The target, a DUF3630 family protein from Burkholderiaceae: MDHPLYKLLKKLDEKRLYYSLSRHRSDTILVSVTLVGMRVEVDVFDDGRMDVSCFRGDESVEGFEDLAYALIAEYGD

The starting design, a minibinder of 94 residues: SEAFYESVSKEMAEQMQKLMITFLELIKPAGEEGGVPEGRHAAEYLGQHVPYLAKAAKKHGIDTTEMRQAFLEALVAVGISEKEAQRMVDENMN

The site combined hydrophobic residues from the target's strands (Leu35, Met38, Val40, Val52) and helices (Leu8, Phe64, Leu67), bordered by its Lys7, Lys11 and Lys15. The binder laid helix 2 across this surface, while helices 1 and 3 met the target's stretch from Val61 to Ala70. All structures and binding outcomes here were computed, not measured. Each mutant carried one or more swaps in the binder and was compared with the current lead, the best design up to that point.

The first mutant carried p.His41Arg, and its predicted effect on binding was positive. His41, in helix 3, had made no steady contact with the target, whereas the longer arginine lay against target Tyr69 and hydrogen-bonded to it. That reach apparently outweighed the loss of a hydrogen bond from binder Tyr5 to the backbone of target Gly63. This mutant became the current lead.

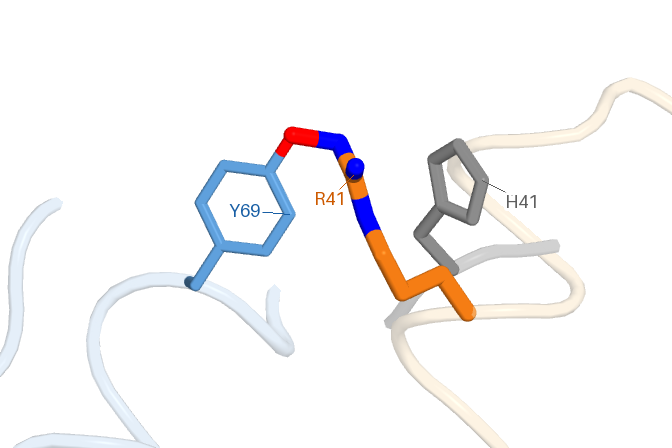
The p.His41Arg swap beside target Tyr69, with the old side chain in gray, the new one in orange and target residues in blue. Only one of the repeated predictions is pictured each time, with dashes for its possible hydrogen bonds; the text goes by what most predictions agree on, which may be fewer bonds.

Next came p.Phe23Arg: a probable impairment, and a large one. Phe23, in helix 2, had rested on target Val42, Val52 and Leu67, and with arginine the binder could not be placed reliably. Burying a charge among such hydrophobic side chains was probably too costly.

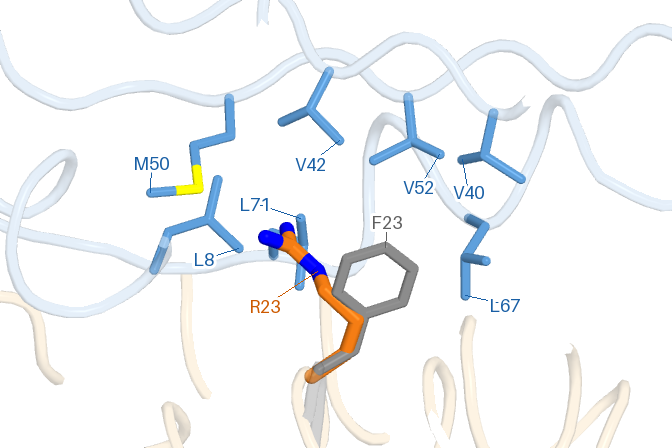
The p.Phe23Arg swap laid onto the current lead's pose, near target Val42, Val52, Leu67 and Leu71.

The p.Leu19His mutant was expected to bind far more weakly than the current lead. Leu19, one helical turn from Phe23, had nestled against target Leu17 and Val40. Histidine yielded no convincing bound arrangement, suggesting that its polar ring suited this greasy patch poorly.

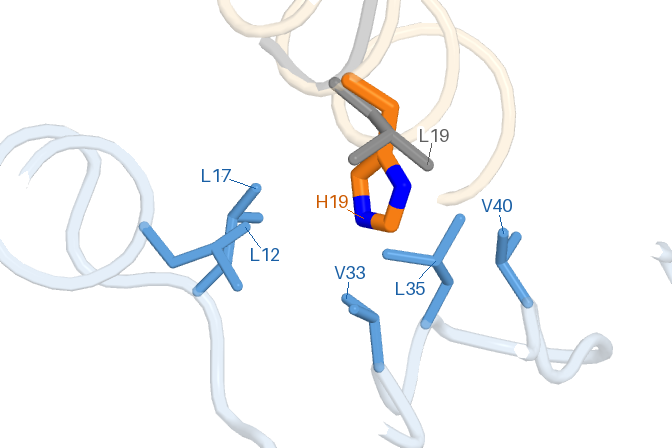
The p.Leu19His swap overlaid on the current lead's pose, near target Leu17, Leu35 and Val40.

As modelled, p.Met12Gln was a large gain for binding. Met12, early in helix 2, had leaned on target Gly37 and Met38. Glutamine touched target Val36 and Met38 and hydrogen-bonded to the Val36 backbone, so satisfying that backbone plausibly drove the gain. Other contacts shifted both ways: binder Phe4, Met16 and Leu26 found new partners, while Ser7, Gln15 and Leu46 lost interactions. The swap was carried forward.

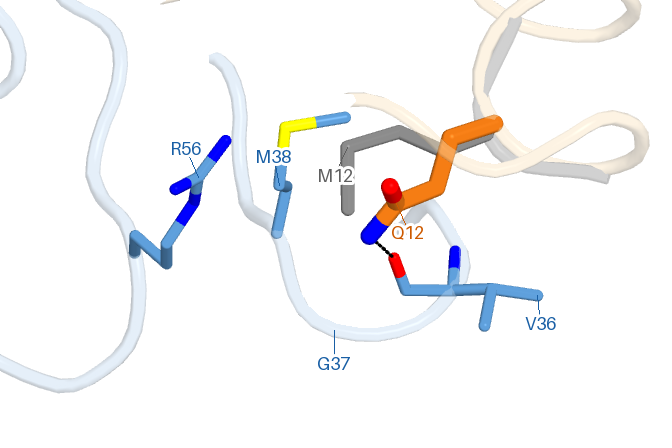
The p.Met12Gln swap with target Val36, Gly37, Met38 and Arg56.

The computed effect of p.Tyr45Ala was positive. Tyr45, in helix 3, had touched target Asp66 and Tyr69, and alanine retained only Asp66. Losing a contact did not explain the improvement, though the bulky ring may have fitted awkwardly. Ala45 joined Arg41 and Gln12 in the current lead.

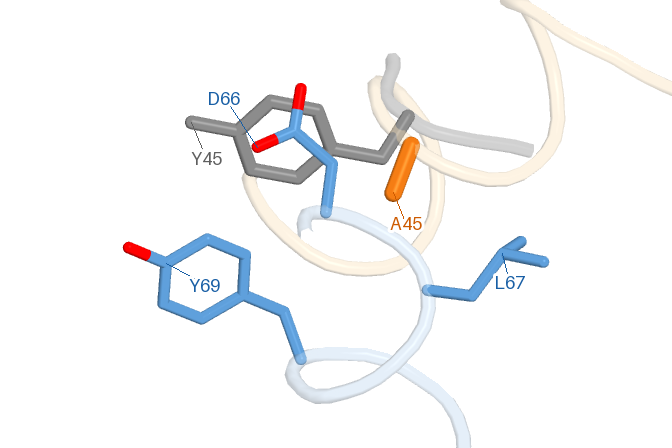
The p.Tyr45Ala swap with target Asp66, Leu67 and Tyr69.

For p.Val8Met + p.Phe23Leu + p.His49Gln, the forecast was a severe impairment. Binder position 8, in a loop, only grazed the target with either residue. Leu23 kept target Leu71 but lost Val42, Val52 and Leu67. Gln49, in helix 3, preserved the hydrogen bond to the backbone of target Gly63 but gave up Phe64 and Leu67. Thinner hydrophobic packing was the likely cause, although no single swap could be blamed.

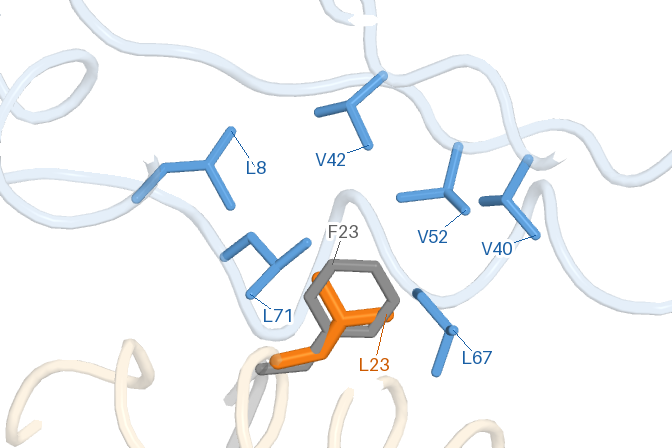
The p.Phe23Leu swap with target Val42, Val52, Leu67 and Leu71.

The p.Thr22Val mutant was predicted to bind more weakly than the current lead. Thr22, in helix 2, had sat against target Lys11 and Leu12, and valine added Lys15. Meanwhile, binder Glu25 came near the like-charged target Glu14, and binder Ile27 left target Ala70. These shifts may have outweighed the added packing, which included binder Leu46 on target Leu67.

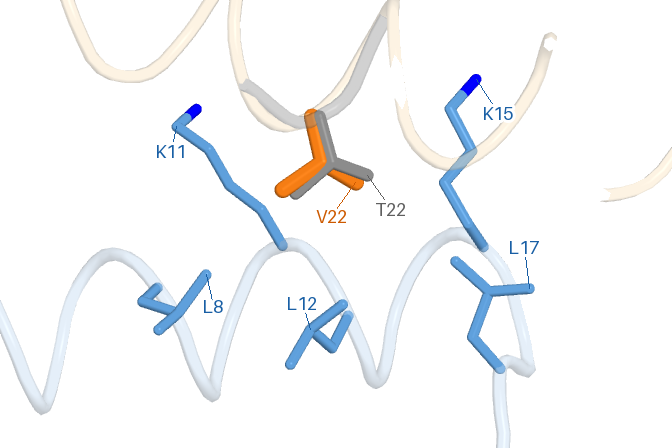
The p.Thr22Val swap with target Lys11, Leu12 and Lys15.

By the calculations, p.Phe4Ala + p.Thr22Asp + p.Ala30Val was a heavy loss for binding. No trustworthy complex emerged. Alanine removed the helix 1 ring that had covered target Met38, Arg56, Val61 and Phe64, and aspartate put a charge where threonine had met target Leu12. Either could have hurt, and a role for binder position 30, previously without a steady contact, could not be excluded.

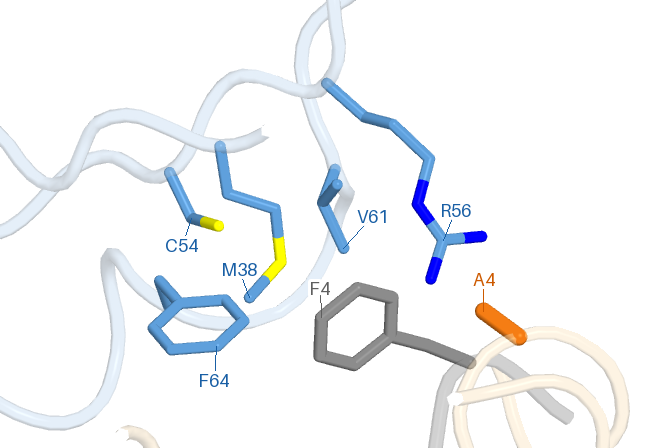
The p.Phe4Ala swap laid onto the current lead's pose, near target Met38, Arg56, Val61 and Phe64.

The predicted effect of p.Thr22Leu + p.Arg41Lys + p.His49Tyr was strongly negative. Leu22 added target Lys15, but Lys41 let go of target Tyr69. Tyr49 lay on target Gly63 and Asp66, without histidine's backbone hydrogen bond or its hold on Phe64 and Leu67. Binder Leu19, Ile21 and Ile27 also lost contacts, so the damage seemed to be spread across the interface.

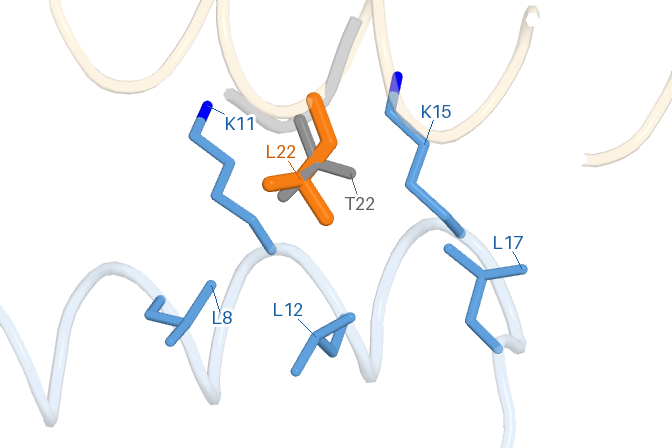
The p.Thr22Leu swap with target Lys11, Leu12 and Lys15.

Then came p.Leu19Tyr: a probable impairment, and a steep one. Where leucine had fitted against target Leu17 and Val40, tyrosine left the binder with no dependable placement. Together with the histidine mutant, this suggested a spot shaped for an aliphatic side chain and intolerant of rings bearing polar groups.

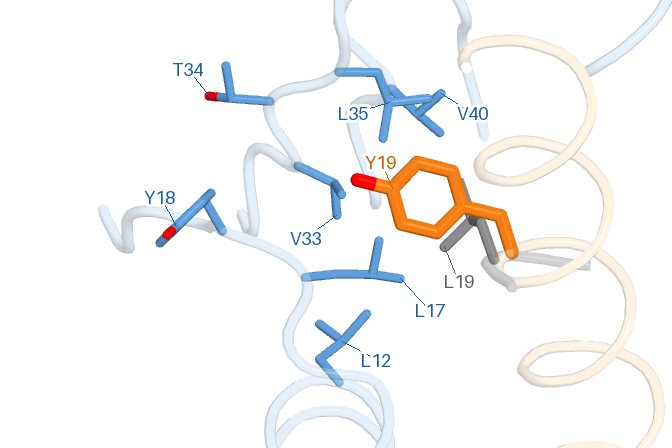
The p.Leu19Tyr swap overlaid on the current lead's pose, near target Leu17, Leu35 and Val40.

The p.Thr22Val + p.Glu25Asp + p.Pro29Asp mutant was expected to bind more strongly than the current lead. Along helix 2, Val22 again added target Lys15, and Asp25 still touched target Lys11 but lost the salt bridge to it. Asp29 took up that bridge, where proline had made no steady contact. Binder Glu33 also paired with target Lys7, and binder Leu26 reached target Leu71. Since Val22 alone had been unfavorable, the gain presumably depended on one or both aspartates. All three swaps were kept.

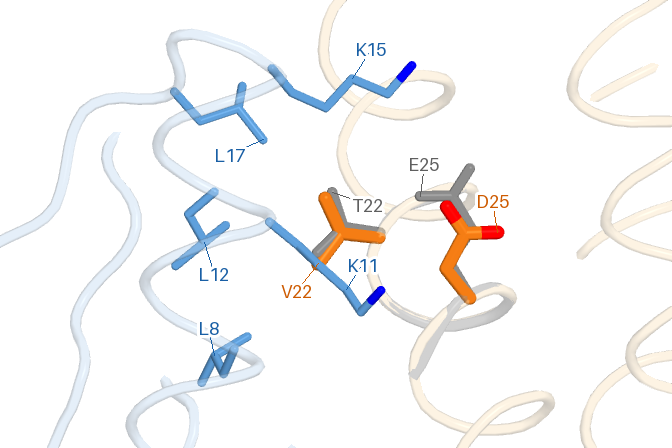
The p.Thr22Val + p.Glu25Asp swaps with target Lys11, Leu12 and Lys15.

In the modelling, p.Asp29Lys was a non-event for binding. Lysine lost the salt bridge to target Lys11 and found no lasting partner, but binder Asp25 formed a bridge to Lys11 instead. That handover may explain why reversing a charge mattered so little. The current lead kept Asp29.

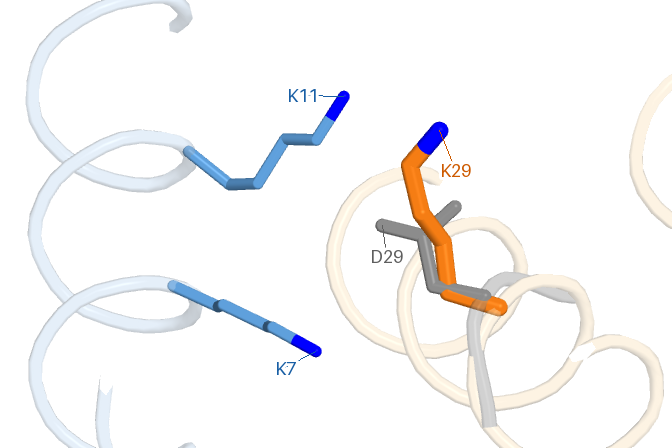
The p.Asp29Lys swap with target Lys7 and Lys11.

The computed effect of p.Gln12Glu + p.Arg41Lys + p.His49Tyr was negative. Glu12 gained a salt bridge to target Arg56 but lost the hydrogen bond to the Val36 backbone. Lys41 touched target Tyr69 without hydrogen-bonding to it. Tyr49 moved its hydrogen bond from target Gly63 to Asp66 and left Phe64 and Leu67. New hydrogen bonds from binder Ser1 and Tyr5 evidently did not compensate, though each swap's share remained unknown.

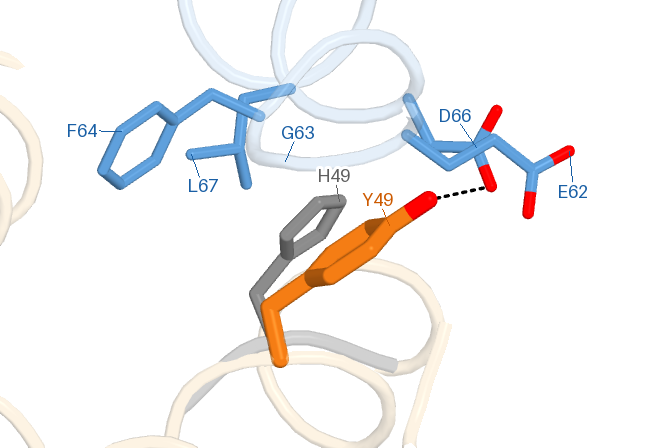
The p.His49Tyr swap with target Gly63, Phe64, Asp66 and Leu67.

The p.Gln12Ser mutant was predicted to bind on par with the current lead. Serine gave up glutamine's packing against target Val36 and Met38 yet preserved the hydrogen bond to the Val36 backbone. This supported the idea that the bond mattered more than bulk here. Gln12 stayed.

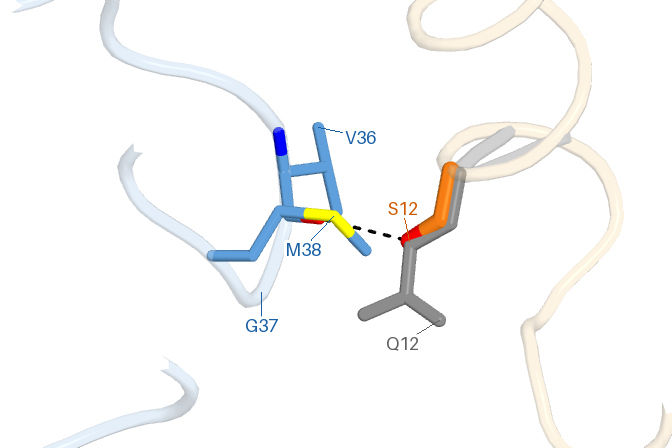
The p.Gln12Ser swap with target Val36, Gly37 and Met38.

As computed, p.Ala45Tyr was a loss for binding. The restored ring touched target Tyr69 as well as Asp66, but binder Arg41 lost its hydrogen bond to Tyr69, and binder Met16 left target Leu35. Tyrosine may have competed with Arg41, one turn away. Alanine, now preferred in two backgrounds, was retained.

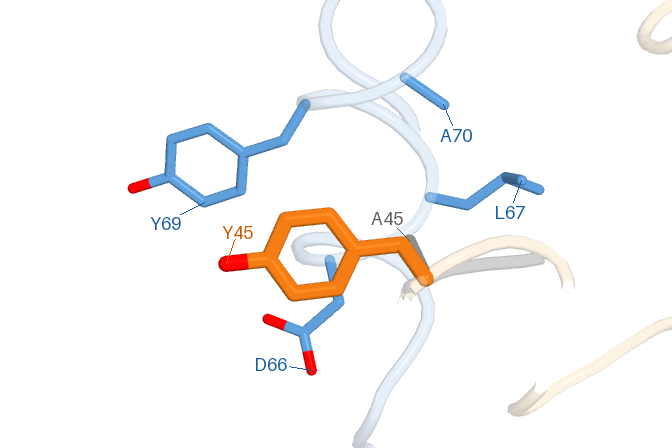
The p.Ala45Tyr swap with target Asp66, Leu67, Tyr69 and Ala70.

The predicted effect of p.Ala30Val was negative. In the current lead, Ala30 of helix 2 rested on target Ala73, whereas valine met Leu71. Binder Phe23, Leu26 and Ile27 lost target Leu67, Leu71 and Ala70, respectively, although binder Leu46 gained Leu67. The branched side chain probably disturbed the seating of its own helix.

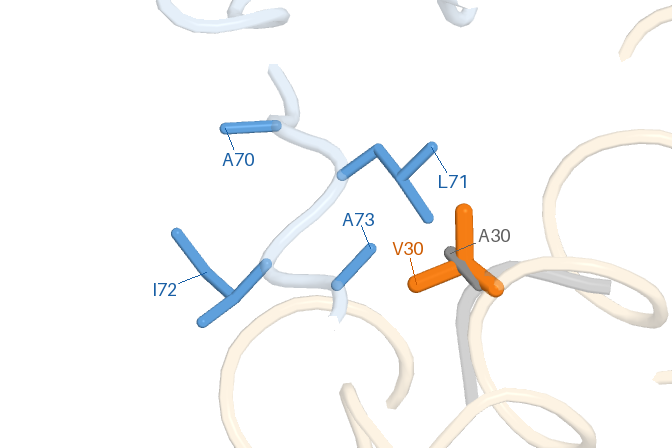
The p.Ala30Val swap with target Ala70, Leu71, Ile72 and Ala73.

The best design overall carried p.Met12Gln + p.Thr22Val + p.Glu25Asp + p.Pro29Asp + p.His41Arg + p.Tyr45Ala. Its interface was modelled with confidence, and it was predicted to bind far better than the starting design.

Its sequence: SEAFYESVSKEQAEQMQKLMIVFLDLIKDAGEEGGVPEGRRAAEALGQHVPYLAKAAKKHGIDTTEMRQAFLEALVAVGISEKEAQRMVDENMN

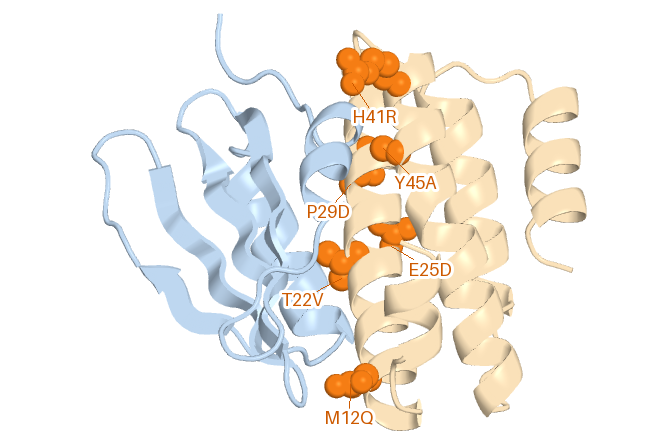
The whole final complex, with the target in pale blue, the binder in pale orange and side chains that differ from the start as orange spheres.

Against this target, the predictions favored a hydrophobic core on binder helix 2, with aliphatic Leu19 and aromatic Phe23 flanked by Met16 and Leu26. Binder Phe4 and His49 extended the packing to target Phe64, although both were only ever changed alongside other residues. Around that core, the predictions favored a neutral hydrogen-bonding side chain, glutamine or serine, at position 12 for the target's Val36 backbone, and arginine at 41 for target Tyr69. An acidic residue at 25 or 29 appeared sufficient to pair with target Lys11, and valine at 22 was favored only in the mutant that also introduced both aspartates. Small alanines were preferred at 30 and 45. The changes to avoid, by these predictions, were a positive charge at 23, polar rings at 19 and added bulk at 30 or 45, even where a larger side chain offered a new contact.